# A helical minibinder against a thioredoxin-like protein

The starting design was an 83-residue minibinder that laid the first of its three helices across a mostly helical surface of its target, a thioredoxin-like fold domain-containing protein from Bacillota.

Target sequence: MRRAVAHEYKLLEGVLGWYFGPSISLSYHYKPELQDKQLPVVLIDGVVFAEGRIPVNEVADYIESTGVTRLDGR

Starting design: SEAEIRRLKREIRGIGAMLNGYQKLLKGTKVAAKLKKTQDRIAAKLEAAKHNEAGLAKLLAKAEKESAELEKLVEAQVKKMDQ

In silico complex, binder last:
């Protein structure tokens, strides 16, 4: 089953906010230059990370691997 | 083993994070309240069993089952909101 992209964005926002708090900035944009890619497109620091879905757990794992610490007990 | 305890805790905390994400998505609904109640119960049981490998394994299995059932409620609630 597919969820609307807006719903997937809200889920990502909730998970990242829970794990990392305010140290992570997340935004949702329409960018016409990305229309030749499979939407939605996830960009991390300007680099394409994923196409066609929002891979919530993989995004969280990647952010942690860059040295961003999860909030205590999370 | 300590490695297995760490793995189990991480898996259980991952379920908690997803339940929190669903709560944000469904804020203000009865489903969000049920998600919070379940998340709080899992967190309390995690703390109680944090050094008990067998207890953590049982908790993970139960949390996975409860999460799967709650995801059905989440999907139903999302459909209502899309009407």

At one end of helix 1, the binder's Arg10 formed salt bridges with target Asp61 and Glu64, while Arg13 rested against target Gly73 and Arg74. In the middle, Ala17 met target Tyr19, and Asn20 met target Trp18. Met18, Tyr22, Lys24 and Leu25 covered the target helix from His7 to Gly14. Throughout, target residues are labelled as such, and all others belong to the binder.

All structures and outcomes here were computed, and none was checked by experiment. Each round altered the best design so far, called the reference, and its changes were kept only if the variant ranked higher.

## The middle of helix 1

Round 1 put glutamine in place of Ala17, and predicted affinity fell sharply. Alanine had sat against target Tyr19, whereas the variant could not be placed on the target with confidence. A methyl group probably fitted where a longer, polar side chain had no room.

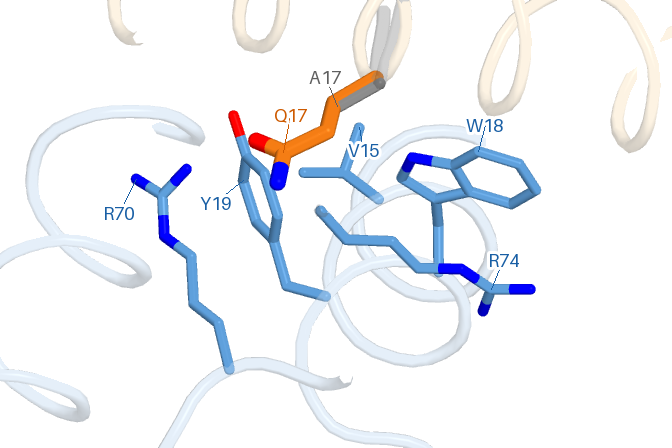
Glutamine in place of Ala17, overlaid on the reference pose near target Trp18 and Tyr19, with the old side chain gray, the new one orange and target residues blue. Only one of the repeated predictions is pictured each time, with dashes for its possible hydrogen bonds; some don't hold up in repeat predictions, and the text doesn't count them.

Round 2 introduced valine in place of Gly16, methionine in place of Asn20 and glutamate in place of Ala61. The modelled interface improved, and this became the reference. Valine reached target Trp18, where glycine had made no lasting contact. Methionine stayed against that ring but gave up asparagine's hydrogen bond to the backbone of target Gly14, and Tyr22 lost its bond to target Arg3. Glu61 had no steady partner on the target. Nonpolar cover for the tryptophan plausibly outweighed the lost bonds, though no change was tested alone.

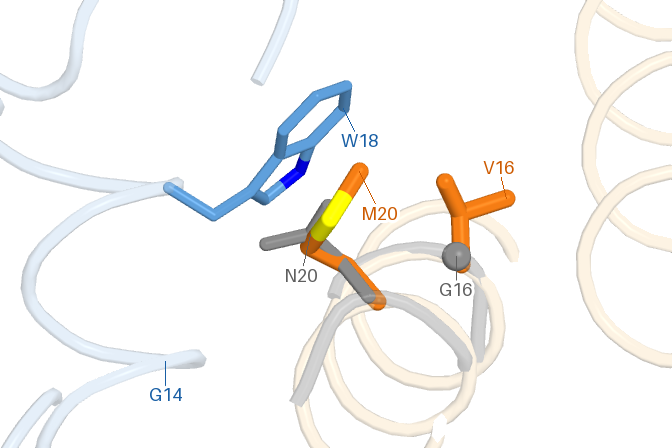
Valine in place of Gly16 and methionine in place of Asn20, with target Gly14 and Trp18.

## The two ends of the helix 1 contact

Round 3 combined aspartate in place of Arg13, arginine in place of Gln39 and asparagine in place of Asp82, and ranked far lower. No reliable pose emerged. Arg13 had leaned on target Gly73 and Arg74, while Gln39 and Asp82 had only grazed the target. That made the charge reversal at position 13 a suspect, without isolating it.

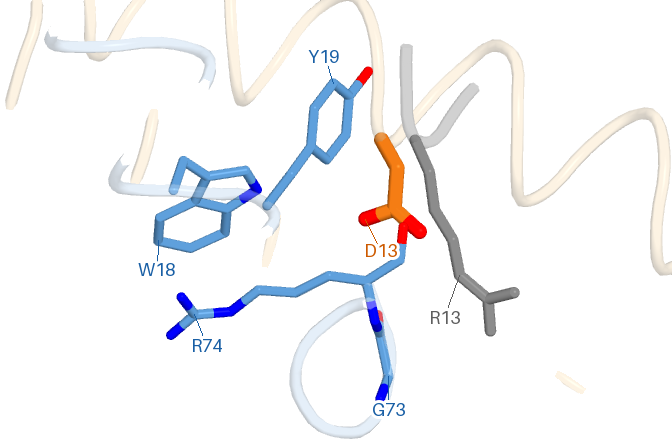
Aspartate in place of Arg13, with target Trp18, Tyr19, Gly73 and Arg74.

With asparagine in place of Lys24 in round 4, predicted affinity rose, and the change was kept. Like lysine, asparagine lay against target Gly14, but it also hydrogen-bonded to target Glu13 and the backbone of target Lys10. A short amide, able to donate and accept hydrogen bonds, seemed well matched to this close approach of helices. Elsewhere, Leu25 replaced Met18 against target Leu11, and Gln39 settled onto target Trp18.

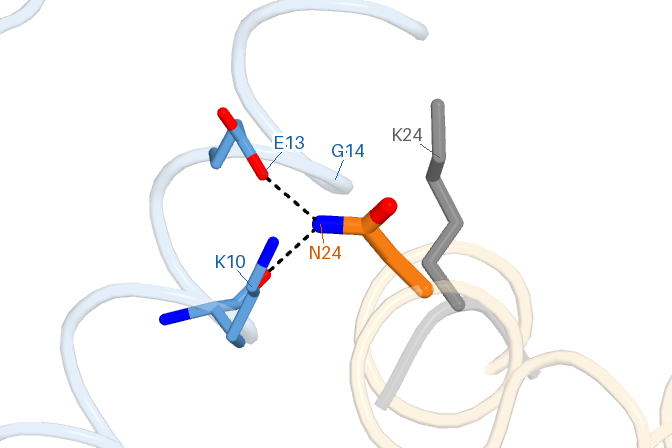
Asparagine in place of Lys24, with target Lys10, Glu13 and Gly14.

Round 5 tried isoleucine in place of Arg10, asparagine in place of Gln39 and isoleucine in place of Val78. The modelled interface deteriorated badly. The salt bridges to target Asp61 and Glu64 vanished, Asn39 fell short of target Trp18, and Leu25 left target Leu11. Position 78 still only brushed target His7. Losing the charge pairing was a likely cost, even though Arg10 had also sat near the positive target Arg70.

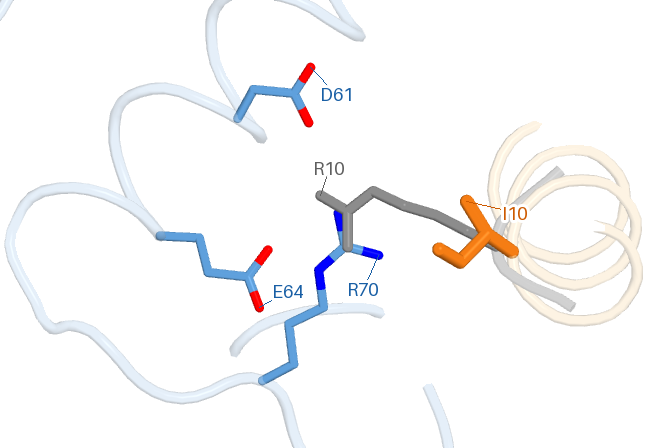
Isoleucine in place of Arg10, with target Asp61, Glu64 and Arg70.

## Facing the target's C-terminal loop

In round 6, asparagine in place of Arg13 and alanine in place of Glu61 made the design much less likely to bind, by the model. In the reference, Arg13 lay along target Gly73 and Arg74 and hydrogen-bonded to the glycine's backbone. Asparagine engaged only target Arg74, bonding to its backbone instead, and Gln39 came off target Trp18. Since neither residue at position 61 held a target contact, the shortening at 13 was the likelier cause.

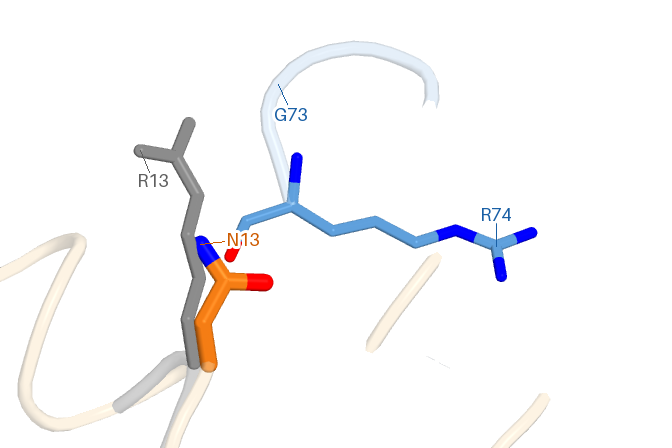
Asparagine in place of Arg13, with target Gly73 and Arg74.

Round 7 paired aspartate in place of Arg13 with asparagine in place of Asp82, and ranked lower. Aspartate lost the bond to target Gly73 and scarcely reached the loop, while position 82 remained at the fringe of target His7. A short carboxylate offers neither arginine's reach nor its hydrogen-bond donors, which may explain the decline.

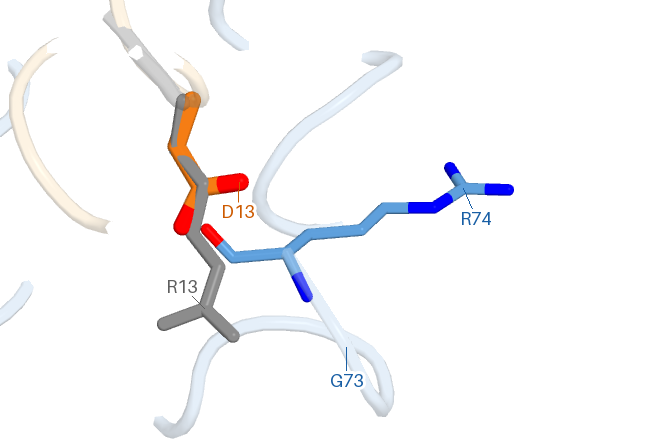
Aspartate in place of Arg13, with target Gly73 and Arg74.

Round 8 brought aspartate in place of Arg13, isoleucine in place of Leu25 and asparagine in place of His51. Predicted affinity fell steeply. Asp13 touched target Arg74 and bonded through its backbone to target Trp18, but the bond to target Gly73 was gone, as was Arg10's salt bridge to target Asp61. Ile25 retained only target His7, and Asn51 had no steady contact. Ala17 and Met18 gained packing while Asn24 and Gln39 lost some, suggesting that the binder had shifted.

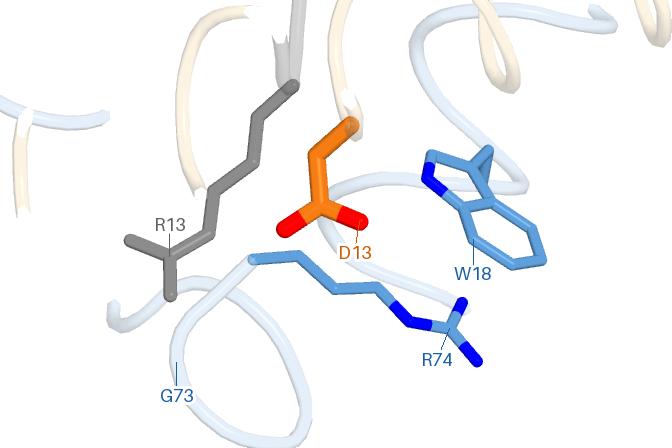
Aspartate in place of Arg13, with target Trp18, Gly73 and Arg74.

Round 9 tested isoleucine in place of Arg13, glutamine in place of Met20 and valine in place of Tyr22, and the modelled interface deteriorated. Ile13 kept target Arg74 but lost target Gly73, and Gln20 kept target Trp18 but lost target Gly14. Val22 hardly reached target Leu11, where Met18 took over from Leu25. Each altered position gave something up, so any could have contributed.

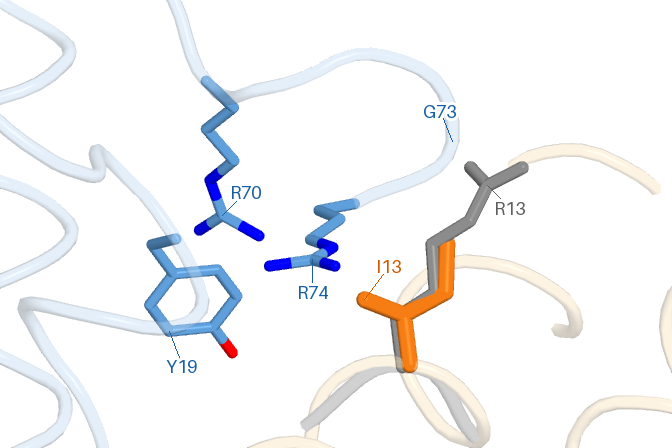
Isoleucine in place of Arg13, with target Tyr19, Arg70, Gly73 and Arg74.

## Helix 3 and the edges of the site

Round 10 put isoleucine in place of Leu25 and lysine in place of Val78. The variant ranked higher and became the reference. Ile25 preserved leucine's contacts with target His7, Lys10 and Leu11, and the longer Lys78 rested on target His7. Asp82 now hydrogen-bonded to that histidine and, through its backbone, to target Arg3, while Met18 regained target Leu11. Closer engagement of helix 3 probably helped, although the effects of the two changes could not be separated.

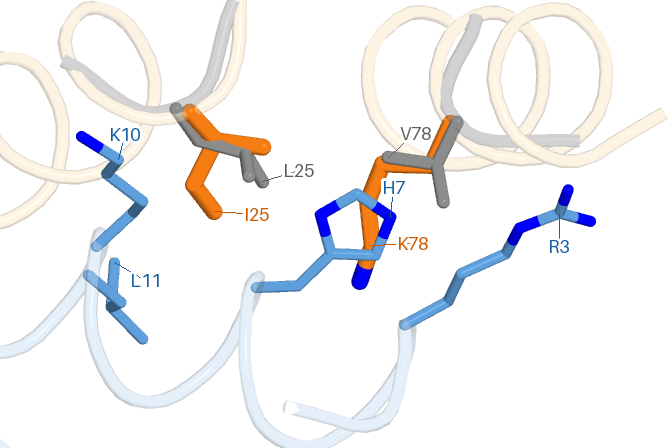
Isoleucine in place of Leu25 and lysine in place of Val78, with target Arg3, His7, Lys10 and Leu11.

With methionine in place of Gln39 and glutamine in place of Asp82 in round 11, predicted affinity fell. Methionine still touched target Trp18, but Met20 slipped off target Gly14. Gln82 held target Arg3 and let go of target His7, hinting that the histidine preferred a short, acidic partner.

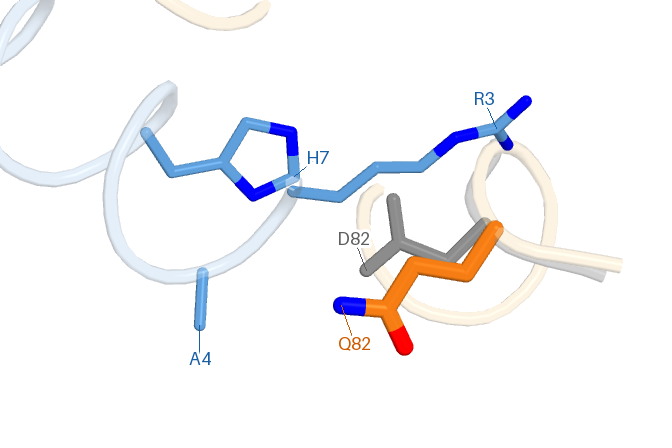
Glutamine in place of Asp82, with target Arg3, Ala4 and His7.

Round 12 used leucine in place of Arg13 and glutamate in place of both Met20 and Gln39. By the model, binding became far less likely, and no dependable pose was found. Leucine's side chain could not reproduce the hydrogen bond to target Gly73, and both new negative charges fell at positions that had flanked target Trp18. Either effect could have been costly.

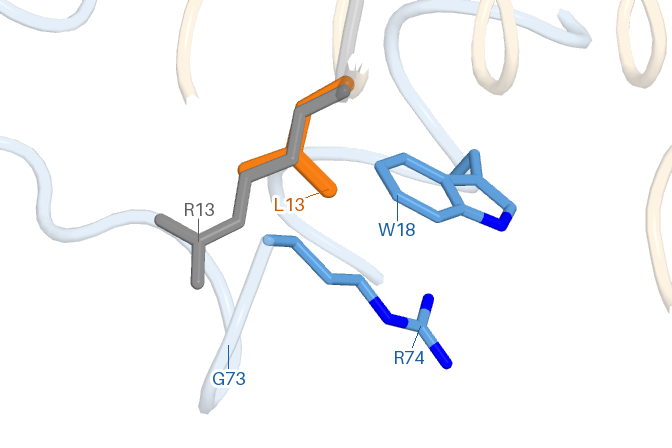
Leucine in place of Arg13, with target Trp18, Gly73 and Arg74.

Histidine in place of Asn24 and serine in place of Asp82 ranked far lower in round 13. His24 still bonded to target Glu13, but not to the backbone of target Lys10, and Ser82 lost target His7. Met20 also left target Gly14, and Gln39 left target Trp18, perhaps because the bulkier ring at 24 held the helices apart.

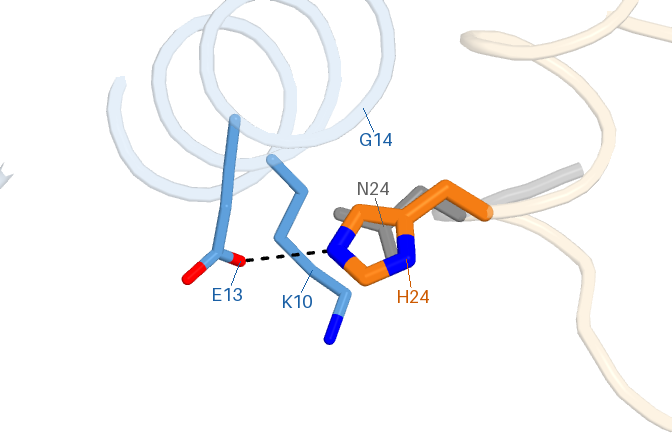
Histidine in place of Asn24, with target Lys10, Glu13 and Gly14.

Round 14 tested glycine in place of Asp82 alone, and the modelled interface deteriorated. The backbone bond to target Arg3 survived, but the side-chain packing and the bond to target His7 did not. Gln83 moved against that histidine, apparently without compensating. This single change was the clearest evidence that the aspartate side chain mattered.

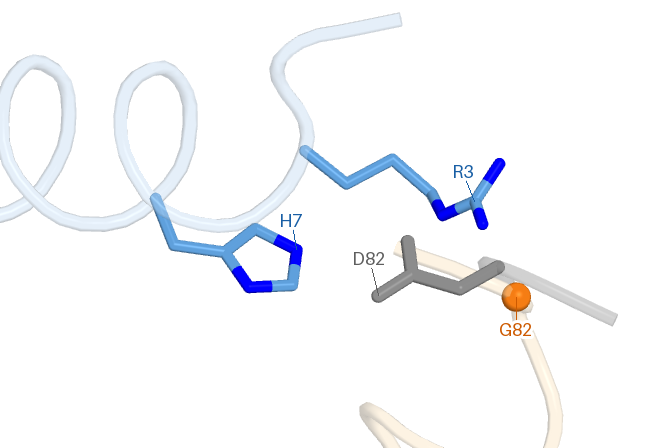
Glycine in place of Asp82, with target Arg3 and His7.

## Around target Trp18 and Tyr19

Round 15 combined glutamine in place of Ala17, tyrosine in place of Gln39 and leucine in place of Asp82. Predicted affinity fell sharply, and the binder's placement became uncertain. Gln17 alone had done the same in round 1, so the result said little about the other changes.

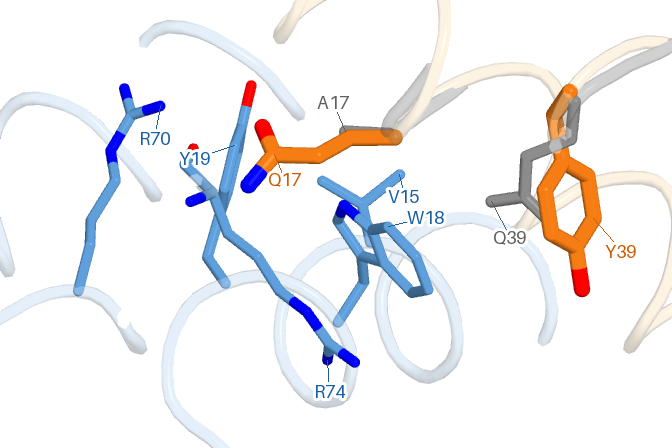
Glutamine in place of Ala17 and tyrosine in place of Gln39, overlaid on the reference pose near target Val15, Trp18 and Tyr19.

In round 16, tryptophan in place of Val16 ranked far lower. It still touched target Trp18, but Gln39 lost that ring and Met20 lost target Gly14. The large indole may have crowded out its neighbours' packing.

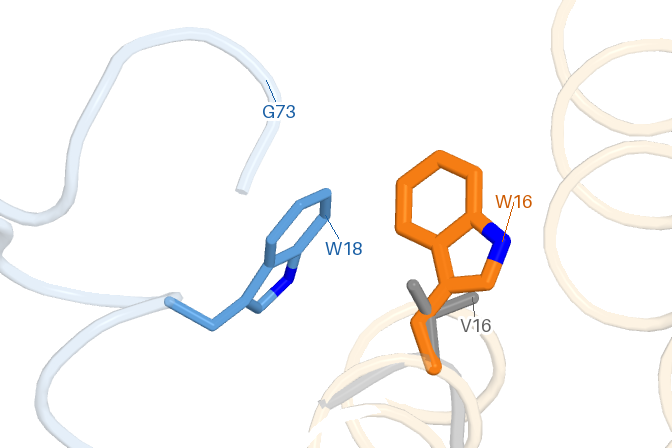
Tryptophan in place of Val16, with target Trp18 and Gly73.

Round 17 put valine in place of both Ala17 and Ile25, leaving the design much less likely to bind, by the model. There was no trustworthy pose from which to read contacts. Crowding against target Tyr19 would fit the glutamine results, but a shorter residue at 25 might also have loosened packing on target His7, Lys10 and Leu11.

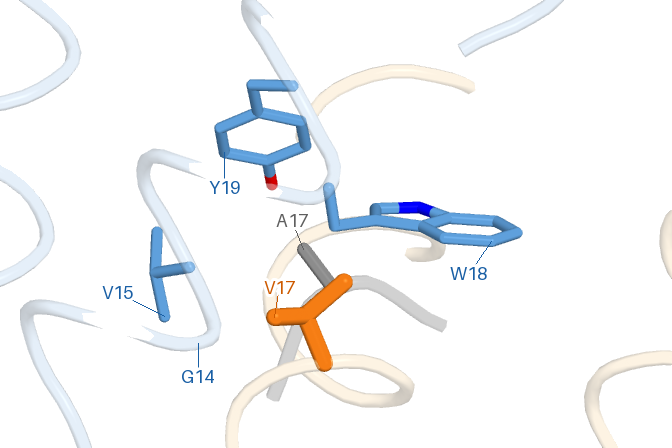
Valine in place of Ala17, with target Gly14, Val15, Trp18 and Tyr19.

## The whole interface

The best design was the reference from round 10, which ranked far higher than the start and had a confidently predicted interface. It carried Val16, Met20, Asn24, Ile25, Glu61 and Lys78.

Final design: SEAEIRRLKREIRGIVAMLMGYQNILKGTKVAAKLKKTQDRIAAKLEAAKHNEAGLAKLLEKAEKESAELEKLVEAQKKKMDQ

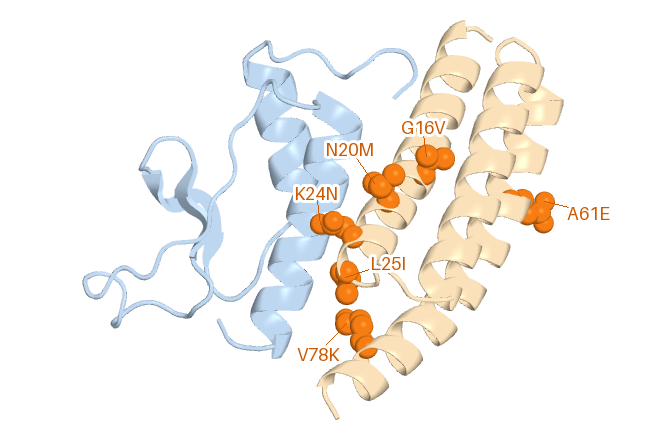
The final complex, with the target pale blue, the binder pale orange and side chains that differ from the start as orange spheres.

The predictions favored a binder anchored by helix 1, with Arg10 facing target Asp61 and Glu64, and Arg13 reaching the backbone of the target's terminal loop. In the middle, they favored a small alanine at 17 against target Tyr19, and moderately sized nonpolar residues at 16 and 20 around target Trp18, supported by Gln39. Farther along, the preferred design had a compact amide at 24 and hydrophobic packing from Met18, Tyr22 and Ile25 on target Leu11. On helix 3, a long lysine at 78 and a short acid at 82 engaged target His7.

The changes to avoid, by the model, were extra bulk at 17, a large aromatic at 16 and removal of the aspartate at 82. Replacing Arg10 or Arg13, putting histidine at 24 and placing acids beside target Trp18 were also disfavored, though each was seen only alongside other changes.